The target is the ATP-dependent serine Clp protease from Bifidobacterium.

Target sequence: MTKNTVMPCAADFESWTQEDEDKALEAAAEQMKVKHLIKDGSVWFLAPHGHIYKLPLALSIDDFARLSDLQSDTEQIQALKDMLTSFAGKDAVRQLAKEPVMVPMNILTDYGEIISKMQGADLGKSSASASSYAANMATE

Starting minibinder sequence: NSEFLIILILIQILFNAFQMLMARLEREGASEEERRRRRRLFRRIARLFYRIYNRTRRQYLRELARRR

Predicted complex (target, then binder):
């Protein structure tokens, strides 16, 4: 039969233990985790409900050069959305909007870590180079 | 979740990827002329991303205001 979804009563609050809290928090966090694998130059993220979102590991400078050639904000926004669709698939924005907000946030976090590992492996010793590069780009 | 919020997150993802691409290209070495061209391109793209991010953020804030 259906379960009755009711508000907690005062007795529920009085009986709530630290162990109950820890288990509930762990279960909530698990429901929002993403898994990933790396295949064919992309990172593929699996959301808890089974939807898959693709992000690239390699972009070409030509992809970005085309953006800079467009004349209007409307065209540029559409081209950026098209690049995002190329990442995450058609209708990815609409699908991600249906996920718990921590799912796209976890994708952002995990993707950043994966990209950082790639840059660290490429750079070897000079670990500060990415930060210096961004600062140097600001100095014109 | 608002679609504008999702677009803001994806813009951040894309710009992070672009920054990593430019850092990698700088490491591979190139003539000083080529390095100057890449820096000019980076600045143009950074301004574009900044503009699109702010436009999307304003759209998101307007959506939130309509909710009242």
């Amino acid at each position: 039969m259906t379960k009755n979804t009711v508000m907690p009563c005062a007795a529920d609050f009085e009986s709530w233990t630290q162990e109950d809290e820890d288990k509930a928090l762990e279960a909530a966090a698990e429901q929002m985790k993403v898994k990933h694998l790396i295949k064919d130059g992309s990172v593929w993220f699996l959301a808890p409900h089974g939807h898959i979102y693709k992000l690239p590991l390699a972009l070409s400078i030509d992809d970005f050069a085309r953006l800079s050639d467009l004349q209007s904000d409307t065209e540029q926004i559409q081209a950026l959305k098209d690049m995002l669709t190329s990442f995450a698939g058609k209708d990815a924005v609409r699908q991600l909007a249906k996920e718990p907000v921590m799912v796209p946030m976890n994708i952002l976090t995990d993707y950043g870590e994966i990209i950082s590992k790639m840059q660290g492996a490429d750079l070897g010793k000079s670990s500060a180079s990415a930060s210096s590069y961004a600062a140097n780009m600001a100095t014109e | 979740n608002s679609e504008f919020l999702i677009i803001l997150i994806l813009i951040q993802i894309l710009f992070n990827a672009f920054q990593m691409l430019m850092a990698r290209l700088e490491r591979e070495g190139a003539s000083e002329e080529e390095r100057r061209r890449r820096r000019r391109l980076f600045r143009r793209i950074a301004r574009l991303f900044y503009r699109i991010y702010n436009r999307t953020r304003r759209q998101y804030l307007r959506e939130l205001a309509r909710r009242r």

All structures and outcomes here are computed predictions, and real binding may differ.

The first candidate swaps L to P at position 41 and I to V at position 45. With both in place, predicted binding falls. In the binder's second helix, L41 rests against target I61 and A65, and I45 against target F64 and S68. The candidate cannot be placed reliably on the target. Proline may disrupt the helix and valine offers less surface, but their effects cannot be separated. The starting design remains the current lead.

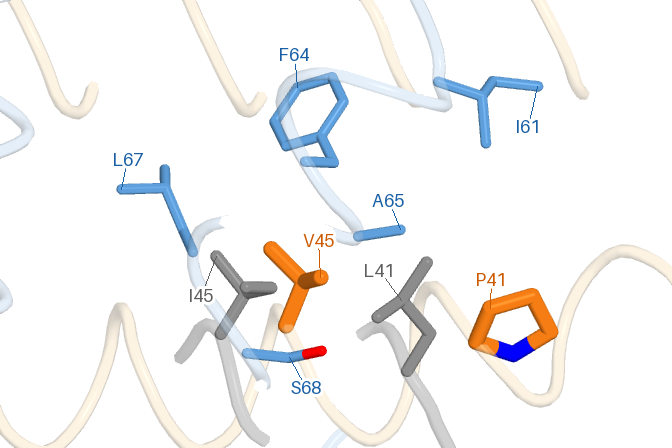
L to P at 41 and I to V at 45 near target I61, F64, A65 and S68, with old side chains gray, new ones orange and target residues blue. Dashes in these pictures mark polar contacts in a single prediction; some don't hold up in repeat predictions, and the text doesn't count them.

Model output for L to F at position 5 with Y to R at position 50: greatly improved binding. In the binder's first helix, L5 only grazes target V101, whereas F5 lies against both V101 and M105. Binder Y50 has no steady partner, and R50 just brushes target M137. The ring's fuller cover of a nonpolar patch is a plausible cause, though either swap could contribute. This candidate becomes the current lead.

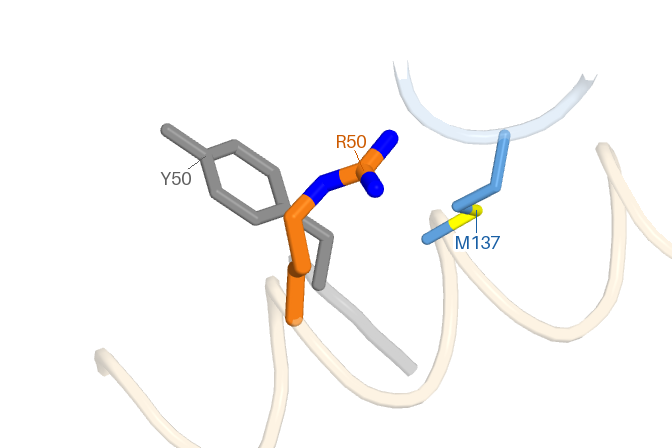
Y to R at position 50, with target M137.

If we introduce L to Q at position 21 and E to L at position 26, we can expect looser binding. Binder L21 sits against target S60, I61 and F64, while Q21 merely skims target L59. Position 26 makes no lasting contact either way. Lost nonpolar packing may explain the drop, but the swap at 26 could share the blame. Neither is kept.

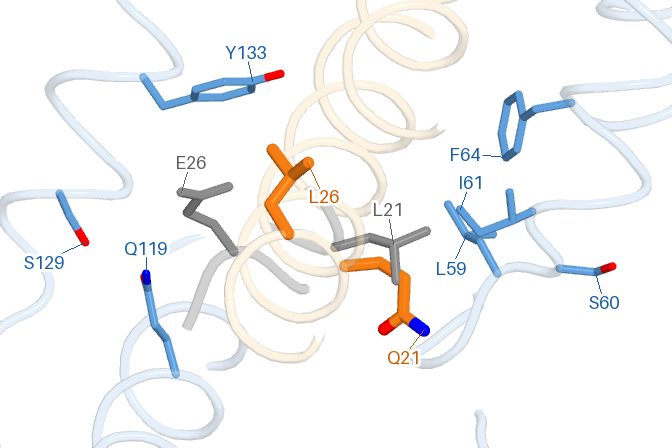
L to Q at 21 and E to L at 26, with target L59, S60, I61, F64 and Y133.

When introduced alone, E to I at position 26 impairs predicted binding. Neither side chain engages the target steadily, so local contacts do not explain the result, although binder F42 loses touch with target Y133 elsewhere. Even a position outside the interface can matter. The current lead keeps E26.

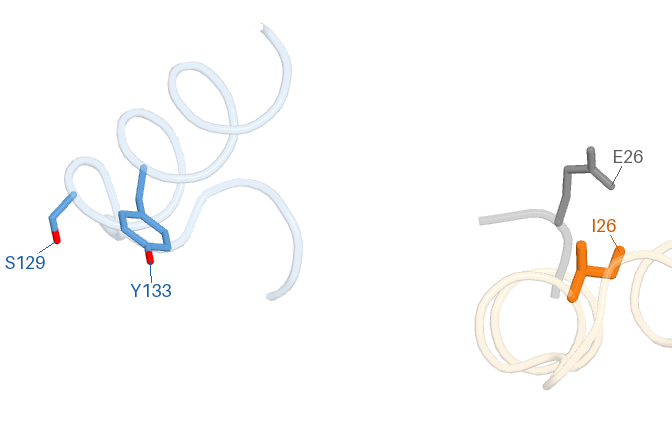
E to I at position 26, with target S129 and Y133.

The next swap is N to Q at position 16, and the binder's modelled hold on the target is tighter. Binder N16 scarcely reaches target L108, but Q16 settles against target Y111. Glutamine carries the same amide on a chain one carbon longer, and that reach seems to outweigh the contacts lost between binder I9 and target P104 and between binder F42 and target Y133. Q16 joins the current lead.

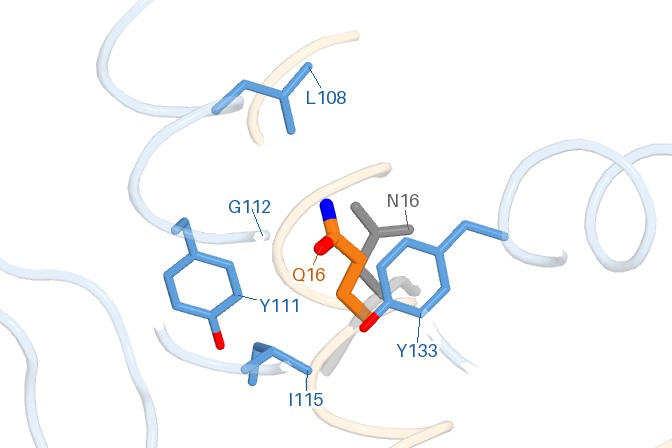
N to Q at position 16, with target L108, Y111 and I115.

For I to F at position 6 together with L to M at position 10, computed binding goes down sharply. Binder I6 nestles among target V93, L96, A97 and P104, while L10 lightly touches target L55, L84 and V93. No dependable bound arrangement emerges after the swaps. A rigid ring may be too bulky for the site around position 6, though methionine's part is unknown. Both are discarded.

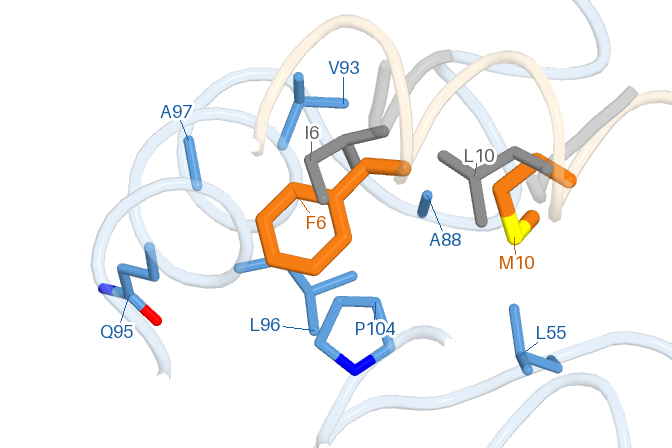
I to F at 6 and L to M at 10, overlaid on the earlier design's pose, with target L55, V93, L96 and P104.

With I to L at position 52 in place, predicted binding rises. Binder I52 meets I77 and L80 on a target helix, and L52 keeps both while reaching K81. Binder I11 also gains target L84, and binder R51 gains target I77. Leucine branches farther from the backbone, which probably fits this surface better and also suits a helix. The swap is carried forward.

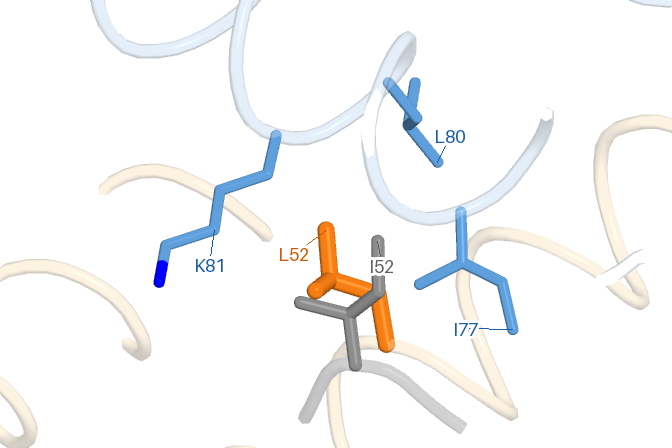
I to L at position 52, with target I77, L80 and K81.

The model's output for I to T at position 45 is impaired binding. Binder I45 spans target F64 and L67, whereas T45 reaches only F64. Elsewhere, binder L14 loses target L59 and binder L21 gains target S60. Threonine is shorter and carries a hydroxyl, likely a poorer match for this greasy patch. I45 stays.

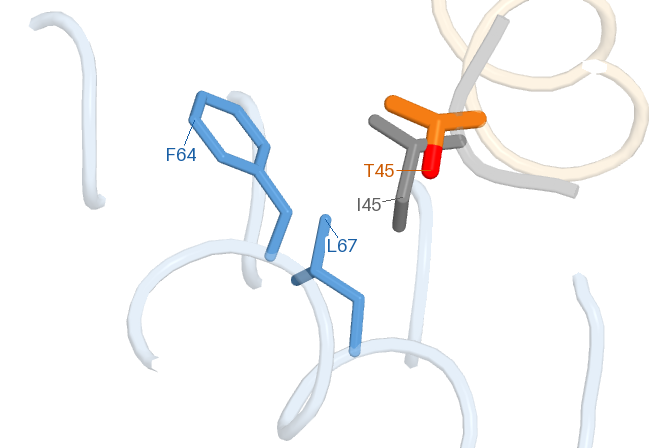
I to T at position 45, with target F64 and L67.

If we introduce I to V at position 6, the prediction is roughly steady binding. Binder V6 gives up target P104 but retains V93, L96 and A97. Valine is isoleucine less one carbon, and it apparently preserves the packing that matters most here. With no clear gain, the current lead keeps I6.

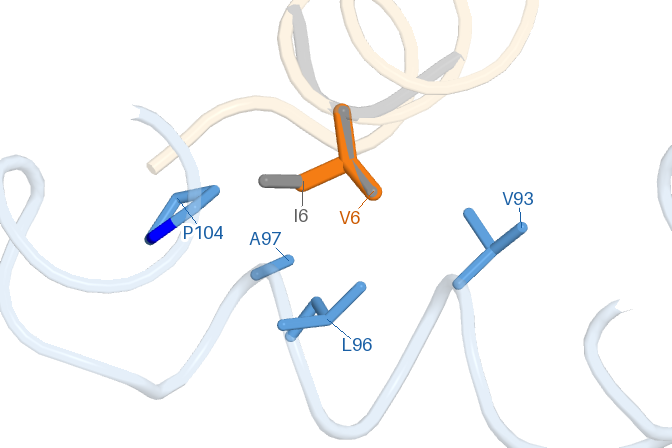
I to V at position 6, with target V93, L96, A97 and P104.

Introduced together, F to Y at position 15 and F to A at position 49 severely impair modelled binding. Binder F15 lies against target Y133 and M137, and F49 bridges target F64 and L80. The candidate has no trustworthy placement. Alanine removes a whole ring from between nonpolar residues, and tyrosine adds a hydroxyl that may be costly to bury, so either could be responsible. Neither is adopted.

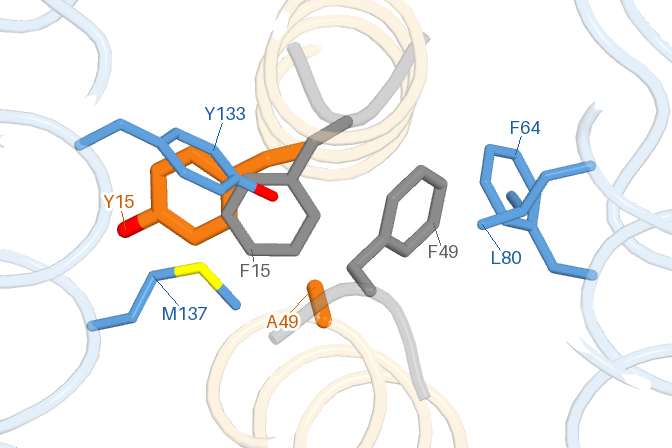
F to Y at 15 and F to A at 49, with target F64, L80, Y133 and M137.

Now the swap is F to T at position 5, and the expected hold on the target is far looser. Binder F5 covers target V101 and M105; with T5, the model no longer settles on how the proteins meet. Because this swap comes alone, it suggests that this patch needs a sizeable nonpolar partner, such as phenylalanine or the original leucine. F5 is retained.

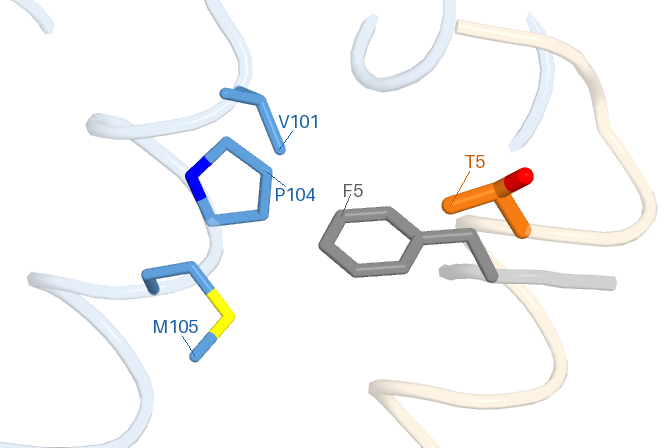
F to T at position 5, with target V101, P104 and M105.

For L to R at position 14 with Y to V at position 53, predicted binding goes down steeply. Binder L14 is tucked among target L59, L84 and F87, and Y53 leans on target M137 and A138. The new complex is too uncertain for its contacts to be read. Burying arginine's charge among nonpolar residues is a likely penalty, and losing the tyrosine ring may add to it. The current lead is unchanged.

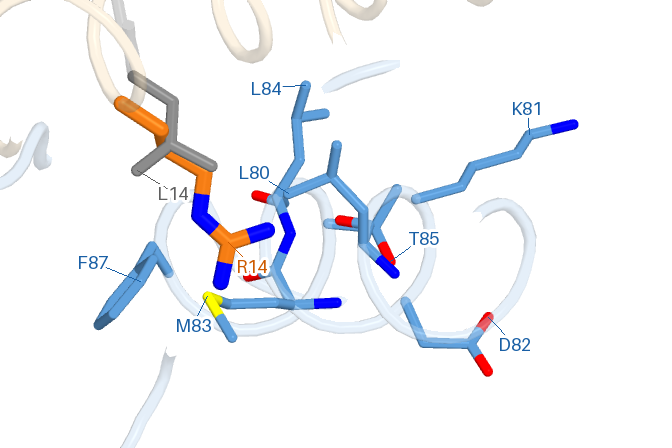
L to R at position 14, overlaid on the earlier design's pose, with target L80, M83, L84 and F87.

With I to W at position 13 in place, computed binding falls a long way. Binder I13 contacts target L55, L108 and Y111, and W13 trades L55 for F87. Along the same binder helix, F5, Q16 and M20 lose target M105, Y111 and L57, respectively. The large ring may prop the helix away from the surface, so that extra bulk costs its neighbours their fit. I13 stays.

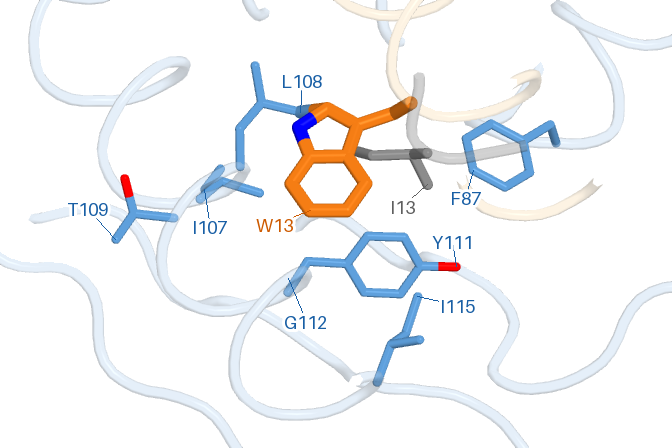
I to W at position 13, with target F87, L108 and Y111.

Model output for L to Q at position 48: weaker binding. Both side chains rest on target Q76, so the direct contact explains little. Elsewhere, binder I11, M20 and R51 lose target L84, L57 and I77, respectively, while binder L21 gains target S60. A polar amide may seat the second helix less well than a nonpolar side chain does. The candidate is set aside.

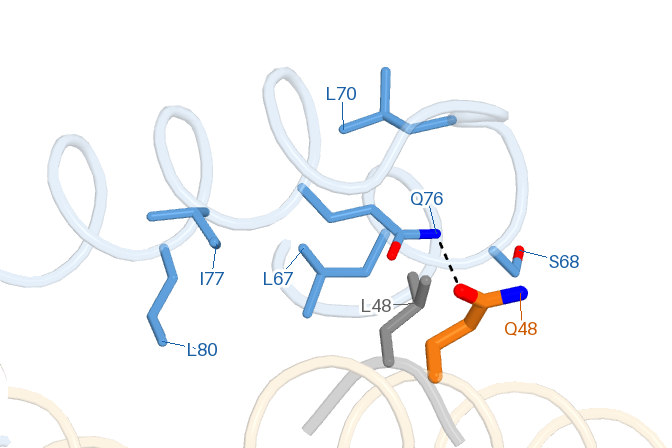
L to Q at position 48, with target L67, Q76 and I77.

If we instead introduce L to M at position 48, we can expect tighter binding. Binder M48 keeps target Q76 and extends to L67 and S68, probably because methionine is long and flexible while still nonpolar. The binder shifts: its E3 forms a salt bridge with target R94 and its I7 meets target K81, although its I11 and L14 leave target L84, and L14 also leaves target L59. This becomes the current lead.

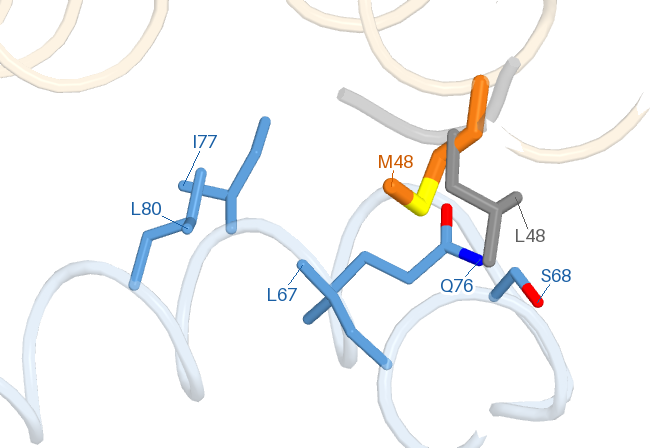
L to M at position 48, with target L67, S68 and Q76.

When introduced into this binder, N to H at position 1 and R to E at position 55 greatly impair predicted binding. Binder H1 keeps the contacts with target A97 and V101 but lacks N1's hydrogen bond to the backbone of target E99. Binder R55 forms a salt bridge with target D73, whereas E55 only grazes target I77. The binder moves, and its E3 loses the salt bridge to target R94. Repulsion from D73 is a reasonable suspect, but neither swap is tested alone. Both are dropped.

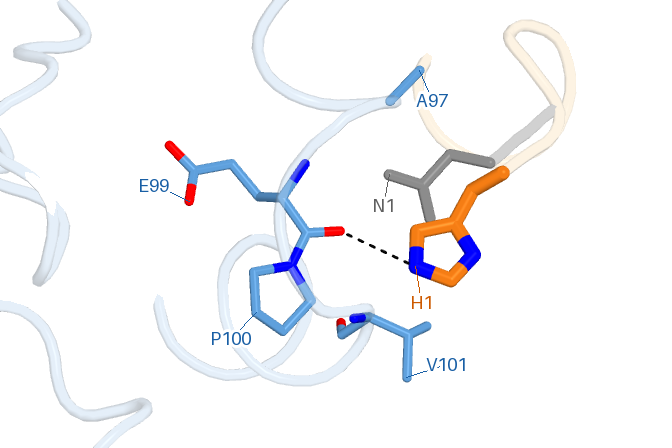
N to H at position 1, with the old binder overlaid on the new pose beside target A97, E99 and V101.

The best design overall carries L to F at position 5, N to Q at 16, L to M at 48, Y to R at 50 and I to L at 52. It is predicted to bind far better than the starting design, with a confidently modelled interface.

Final sequence: NSEFFIILILIQILFQAFQMLMARLEREGASEEERRRRRRLFRRIARMFRRLYNRTRRQYLRELARRR

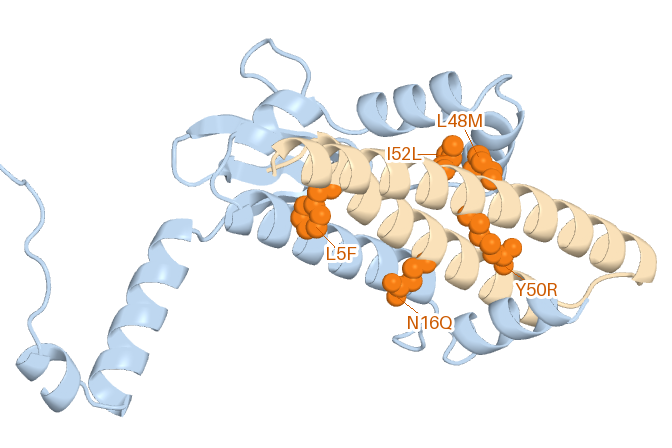
The whole final complex, with the target pale blue, the binder pale orange and side chains that differ from the start as orange spheres.

Against this target, the predictions favor two helices presenting a closely fitted nonpolar face. On the binder's first helix, they favor a large hydrophobic residue at 5 for target M105, isoleucine or valine at 6 for target V93, L96 and A97, and a moderately sized aliphatic residue at 13 for target L108 and Y111. Leucines at 14 and 21 extend this face, though the evidence for them comes from paired swaps. Glutamine is preferred to asparagine at 16, even though its contact with target Y111 does not persist in the final complex.

On the second helix, the favored residues are I45 and F49 against target F64, a flexible methionine at 48 reaching target L67, S68 and Q76, and leucine at 52 beside target I77. Polar contacts line the edges: binder N1 bonds to the target backbone, E3 pairs with target R94, and arginines at 27, 44, 51 and 55 meet the target's acidic D122, D69 and D73.

The predictions argue against threonine at binder positions 5 and 45, glutamine at 48, tryptophan at 13 and isoleucine at 26. More tentatively, the paired swaps warn against proline within a helix, a ring at 6, a buried charge at 14, loss of the ring at 49 and an acidic residue facing target D73.